A minibinder against a Flavobacteriaceae four helix bundle protein

A lone tryptophan marked the binding site on the target, a four helix bundle protein from Flavobacteriaceae. It lay in a helix that mixed nonpolar side chains with many acidic ones. A 76-residue minibinder directed at this site was mutated in steps, each made on the best design so far, termed the current lead. Every structure and binding outcome described here was predicted by computation, and none was measured.

Target sequence: MLDIRSSTADFINKLKIVEEEIDESVYWLEIFEEIMTDNLDEIQQLKKEGNELLAITVASINTARRNSK

Starting binder sequence: MRRRRRRRRRRRRVRKPEVVVEGLKAEAKRIKEALEDLGDDPPDDDDFGWFVKAIKRFVDRLIKLAEAIEKKEKKK

Backbone model:
């Protein structure tokens, strides 16, 4: 017995978890950037990518909310 | 997400690289688990499939960075 509405709510909840964990990863990368003297180029690239993925995750959550009726 | 501020939480701030390595690995693992729960493994013929793959690559790079730093710290 499956209900597509509970699937949609579960999907949104899982995306919110992804958002939270990516945000935490960016935070750890900010700490690395402050304390490391090497690997800075990769750290900075990952900070940028993480912030871009965060924006997309939020957009995906908003789209999923609009599509759930 | 209600309290997720870029400003700091509380402050045990002085972080050794090995602590940050473990924090990053833990977050990478949590992102992987969240993606698996989405049940979206398959094709990337859709913008969402591409997005999931982009997150997987991000996670893989996080792990590789943490491991590279960990190796350097152990050699010191």

In the starting model, the binder's arginine-rich first helix lay near target D23 and Y27. Its second helix ran along the target from F11 to M36, past the tryptophan, W28. Its third helix mainly faced the target stretch from D38 to T57.

Step 1. The G23→L substitution in the binder's second helix was predicted to enhance affinity for the target. Glycine had only grazed target W28, whereas leucine rested against it. Binder V14 also came onto W28, while binder R9 left target Y27. Leucine probably helped by covering a nonpolar ring that glycine had no side chain to reach, and its greater helix propensity may have contributed. The mutation was carried forward.

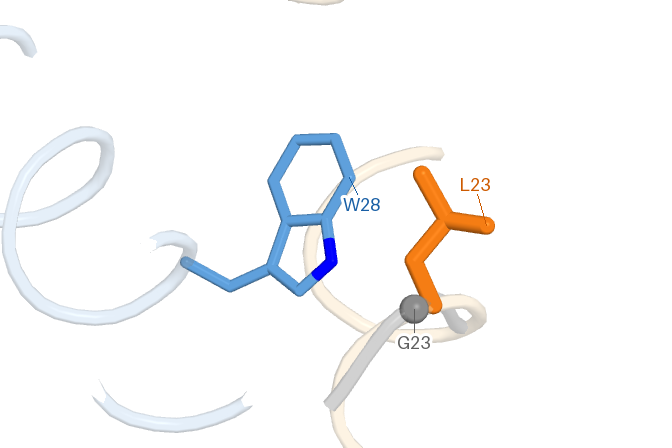
Close-up of G23→L, with the old side chain in gray, the new one in orange and target W28 in blue. Each close-up shows one of several predicted models, with close polar atoms joined by dashes; a bond that most other predictions lack is treated as absent in the text.

Step 2. Predicted binding after R5→K, in the first helix, was on par with that of the current lead. The arginine had only brushed target D23, and the lysine found no stable partner. New contacts elsewhere, including binder R11 with target W28 and binder R15 with target I31, brought no net benefit. Exchanging one positive residue for another at the margin apparently mattered little, and the mutation was not kept.

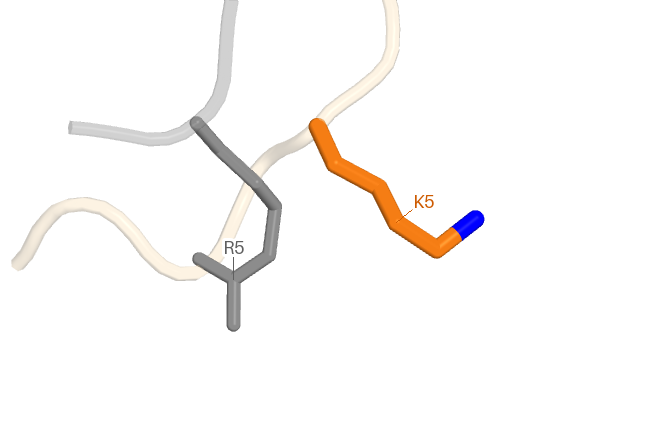
Close-up of R5→K, with no target residue near enough to be drawn.

Step 3. With R3→L, R5→E and P17→E in place, the binder was predicted to bind the target worse. L3, in the N-terminal loop, gained contact with target E20, and binder E5 had no lasting partner. E17, in the second helix, lay against target I35 and M36 as the proline had. A carboxylate beside these nonpolar residues was a plausible liability, although the effects of the three mutations could not be separated. All were discarded.

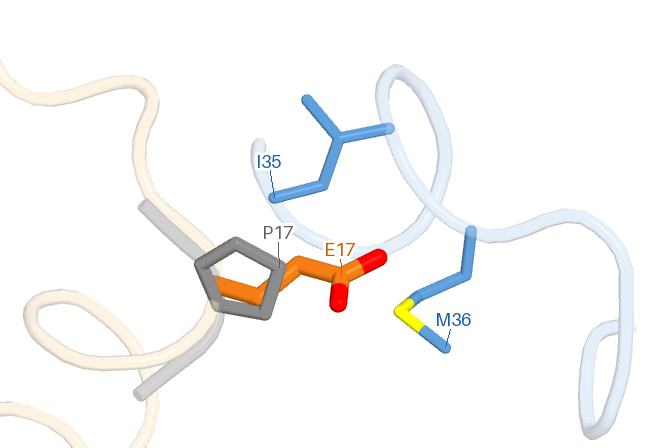
Close-up of P17→E with target I35 and M36.

Step 4. The F58→L substitution in the third helix was neutral with respect to computed affinity. Leucine kept the phenylalanine's contacts with target I22, E49, G50 and L53 but did not reach S25 or L46. Binder L62 moved against target L46 and binder A54 against target L53, while a backbone hydrogen bond between binder D37 and target K14 disappeared. Neighbors may have compensated for the smaller side chain, making an aromatic ring unnecessary here. The current lead retained F58.

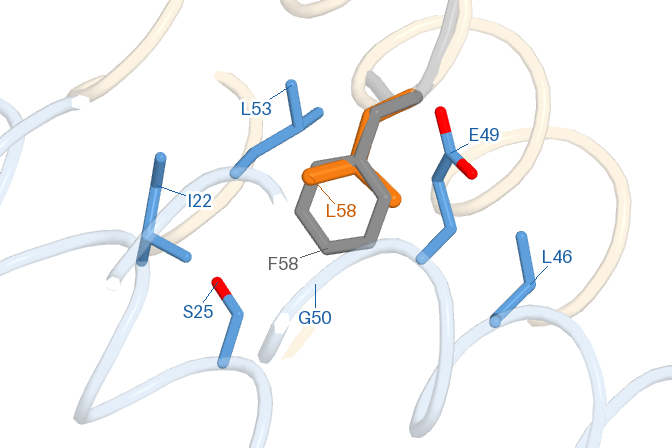
Close-up of F58→L among target I22, S25, L46, E49, G50 and L53.

Step 5. Modelled binding after V20→I, L24→Y and I69→R was worse than that of the current lead. In the second helix, I20 kept target W28 but exchanged F32 for I31 and I35. Binder Y24 kept target F32 and exchanged S25 for W28 and L29. In the third helix, R69 stayed on target F32 and M36 and added a hydrogen bond to the I35 backbone. Binder V14, P17 and F58 lost their respective contacts with target W28, I35 and I22. Extra bulk or polarity around target F32 may have disturbed a close nonpolar fit, but no single mutation could be blamed. None was adopted.

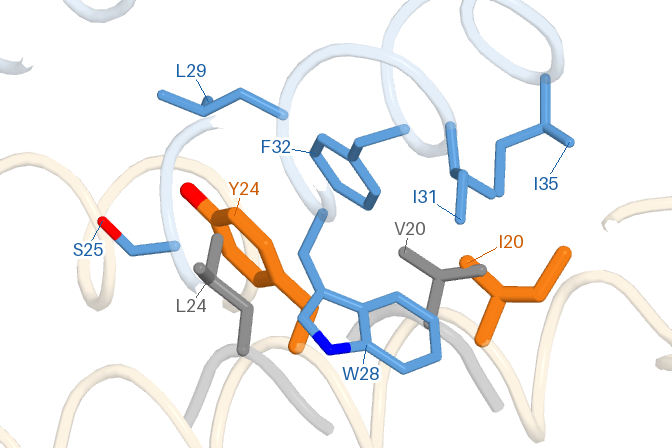
Close-up of V20→I and L24→Y with target S25, W28, L29, I31, F32 and I35.

Step 6. With R4→I, V20→F and F48→W, the binder was expected to bind less well than the current lead. Isoleucine in the first helix gave up the salt bridge from R4 to target E19. The enlarged residues gained no partners: F20 still met target W28 and F32, and W48, in the third helix, still met target F11. Nearby, binder P17 lost target I35 and binder V21 lost target F32, which suggested crowding by the ring at position 20. Binder R7 also traded a salt bridge with target E21 for contact with Y27. The cause remained unresolved, and the set was dropped.

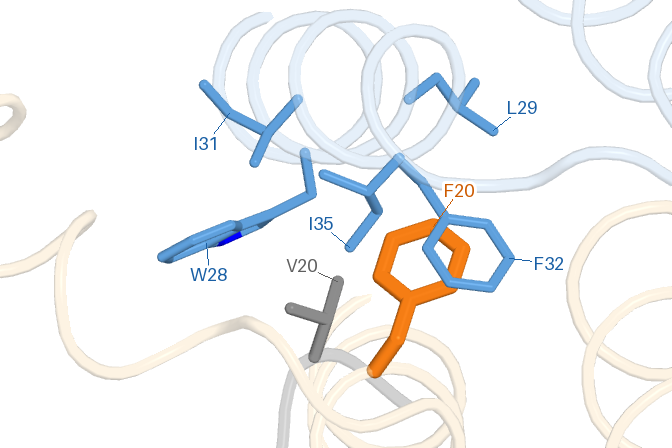
Close-up of V20→F with target W28, L29, I31, F32 and I35.

Step 7. The P17→S substitution reduced predicted affinity. Proline had sat against target I35 and M36, whereas serine made only glancing contact with F32 and I35. The salt bridge between binder R7 and target E21 was also lost. Together with step 3, this suggested that the patch preferred a nonpolar partner, or that the rigid proline helped position the start of the second helix. P17 was retained.

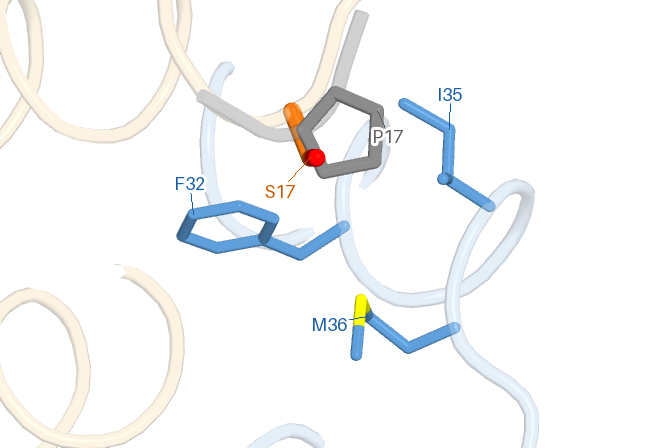
Close-up of P17→S with target F32, I35 and M36.

Step 8. Computed binding after R15→V, in the loop preceding the second helix, fell below that of the current lead. Arginine had formed a salt bridge with target E34, while the short, uncharged valine scarcely reached target I35. Binder V14 also slipped off target W28, and binder R7 lost its pairing with target E21. The arginine probably supplied a complementary charge and may have held the loop in place. It was retained.

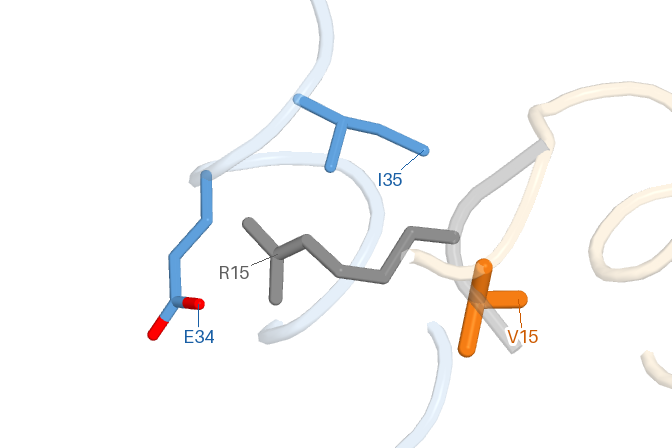
Close-up of R15→V with target E34 and I35.

Step 9. With E27→R, I31→K and A54→L in place, the binder was predicted to bind far worse. In the second helix, R27 replaced a glutamate lying close to the like charges of target E21 and E24, and formed a salt bridge with E24. Binder K31 paired with both glutamates and touched target S25, but lost the isoleucine's contact with target I22. L54, in the third helix, only skimmed target L53, as alanine had. The binder shifted on the target, and its V14 left target W28. One interpretation was that lysine brought charge into a nonpolar seam at a cost the new salt bridges could not repay, though it was not tested alone. All three mutations were rejected.

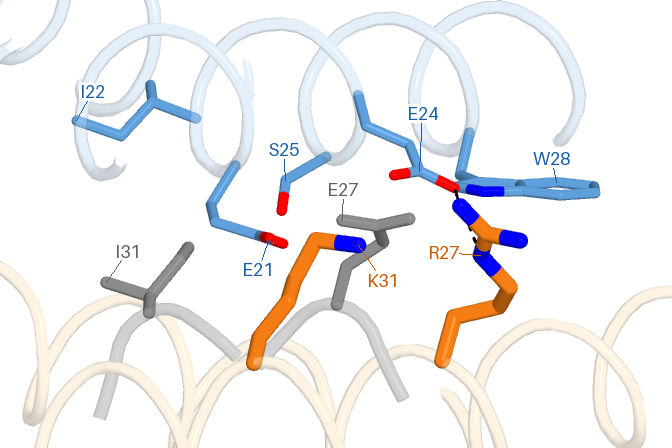
Close-up of I31→K and E27→R with target E21, I22, E24, S25 and W28.

Step 10. The combined R4→M, E27→A and I55→L substitutions enhanced predicted affinity. M4 lost the salt bridge to target E19 and found no replacement. Binder A27 still touched target E24 but no longer placed a negative charge beside E21 and E24, and binder R30 formed a salt bridge with target E21. In the third helix, L55 kept target L53 and extended to V18 and I22. Binder L24 gained target W28, while binder F58 lost target S25 and binder D37 lost its backbone hydrogen bond with target K14. Relief of repulsion and fuller nonpolar packing were both plausible causes, but neither was isolated. All three mutations entered the current lead.

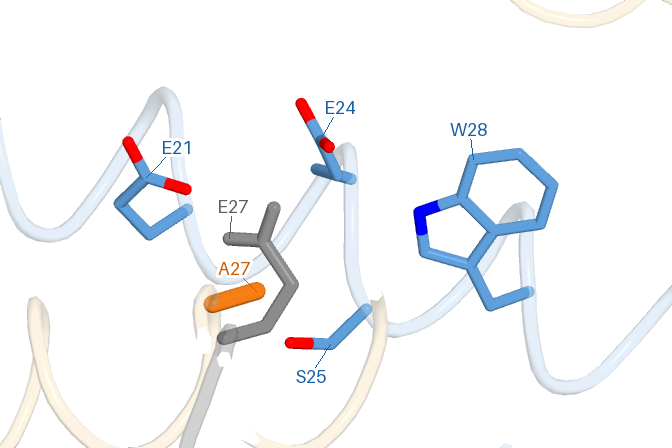
Close-up of E27→A with target E21, E24, S25 and W28.

Step 11. Predicted binding after R5→K, now made on the updated sequence, matched that of the current lead. Neither arginine nor lysine held a persistent contact with the target, in agreement with the marginal role seen in step 2. The mutation was not kept.

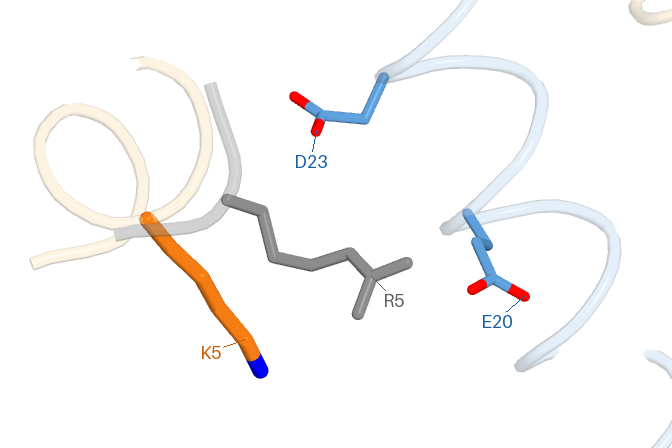
Close-up of R5→K with target E20 and D23.

Step 12. With R3→S in the N-terminal loop, the binder was expected to bind about as well as before. Neither side chain engaged the target steadily, so this positive charge seemed dispensable despite the acidic target surface. The current lead was unchanged.

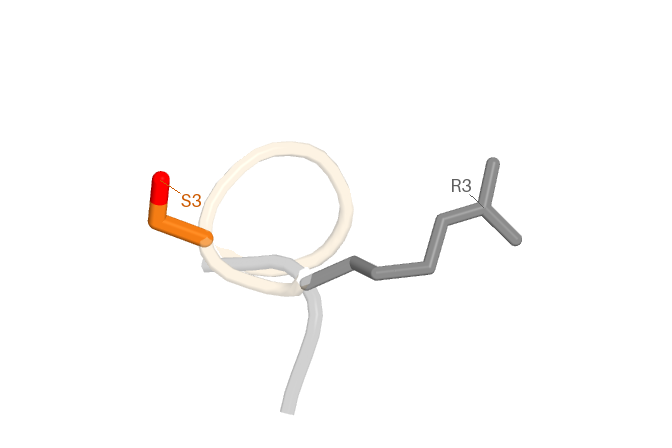
Close-up of R3→S, with the old binder laid onto the new pose and no target residue near enough to be drawn.

Step 13. The R9→Y, A34→Y and L65→M substitutions together reduced modelled affinity. In the first helix, Y9 lost the arginine's salt bridge with target E24 and its backbone hydrogen bond with target Y27. In the second, Y34 kept target I17 and added V18. In the third, M65 kept target I43 and L46 and exchanged N39 for F32 and E42. Polar contacts appeared elsewhere, but binder D37, L38 and L55 parted from target K14, F11 and V18, respectively. The large ring at position 34 may have displaced these contacts, although the other mutations could have contributed. None was carried forward.

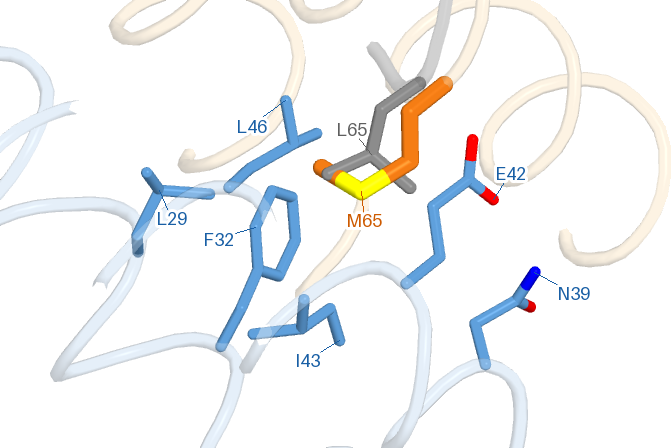
Close-up of L65→M with target L29, F32, N39, E42, I43 and L46.

Step 14. Computed binding after R5→E was level with that of the current lead. Position 5 had no stable target partner before or after the charge reversal. This made the same mutation a less likely cause of the decline in step 3, though the surrounding sequence had since changed. R5 stayed.

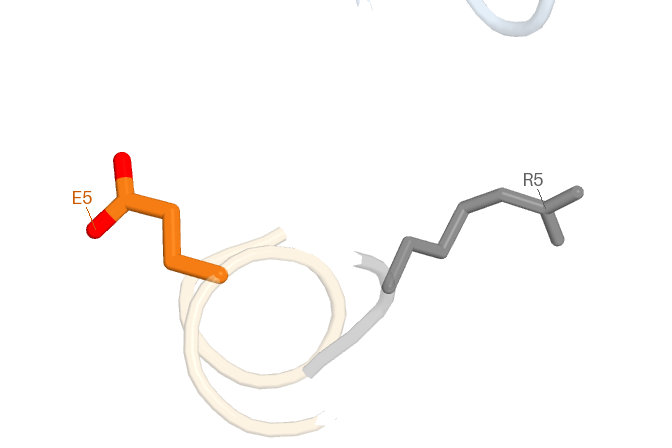
Close-up of R5→E, with the old binder superposed on the new pose and no target residue close enough to appear.

Step 15. With V21→I in the second helix, the binder was predicted to bind much the same. Both side chains leaned on target F32, so the additional carbon seemed to be accommodated without benefit. New hydrogen bonds linking binder R11 to target Y27 and binder K72 to target N39 made no evident difference. V21 was retained.

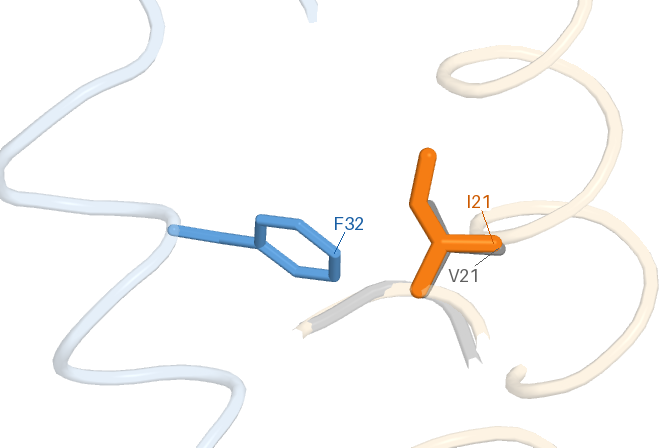
Close-up of V21→I with target F32.

Step 16. The R9→M substitution was neutral with respect to predicted affinity. Methionine lost both the salt bridge with target E24 and the backbone hydrogen bond with target Y27, so the contacts did not explain the tolerance. These interactions were perhaps worth little, which pointed toward A34→Y or L65→M as the likelier liability in step 13. The mutation was not adopted.

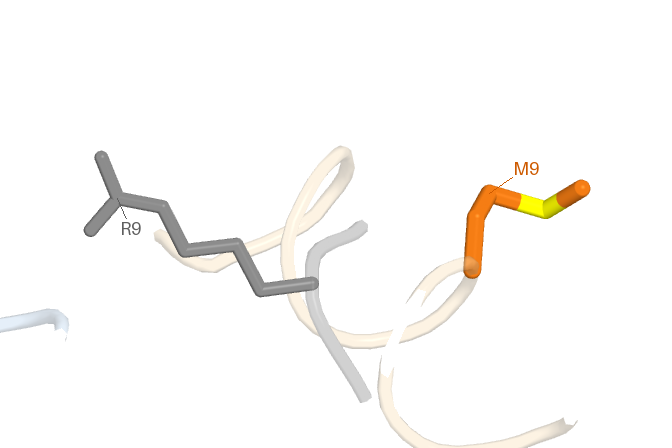
Close-up of R9→M, with the old binder overlaid on the new pose and no target residue near enough to be shown.

The best design overall came from step 10 and carried R4→M, G23→L, E27→A and I55→L. It was predicted to bind far better than the starting design, and its interface was modelled with confidence.

Final binder sequence: MRRMRRRRRRRRRVRKPEVVVELLKAAAKRIKEALEDLGDDPPDDDDFGWFVKALKRFVDRLIKLAEAIEKKEKKK

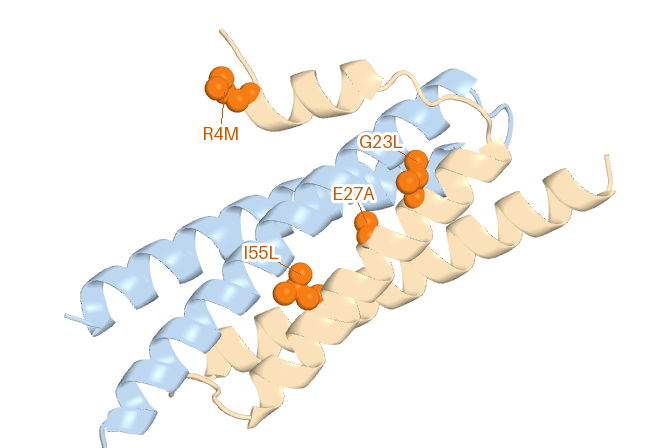
The whole final complex, with the target in pale blue, the binder in pale orange and the side chains that differ from the start as orange spheres.

The predictions favored aliphatic cover for target W28 and F32, supplied by binder V14, V20, V21, L23, L24 and I69. Leucine at position 23 was the only gain traced to a single mutation. The nonpolar interface continued through binder I31, L55 and F58 around target I22, binder F51 near target L53, binder L62 and L65 at target L46, and binder L38 and F48 at target F11. Position 58 accepted leucine, and position 21 accepted isoleucine. At the edge, the models preferred proline at binder position 17 beside target I35 and arginine at binder position 15 opposite target E34. A small neutral residue at binder position 27, facing the acidic patch, was favored as part of a combination, whereas positions 3, 5 and 9 tolerated the single mutations tried.

The predictions argued against serine at binder position 17 and valine at 15. On the less direct evidence of combined mutations, they also argued against charge at positions 17, 31 and 69 and added bulk at 20, 24 and 34. New salt bridges did not rescue designs whose packing had been disturbed, and the favored binder combined closely fitting nonpolar side chains at the center with complementary charges at the rim.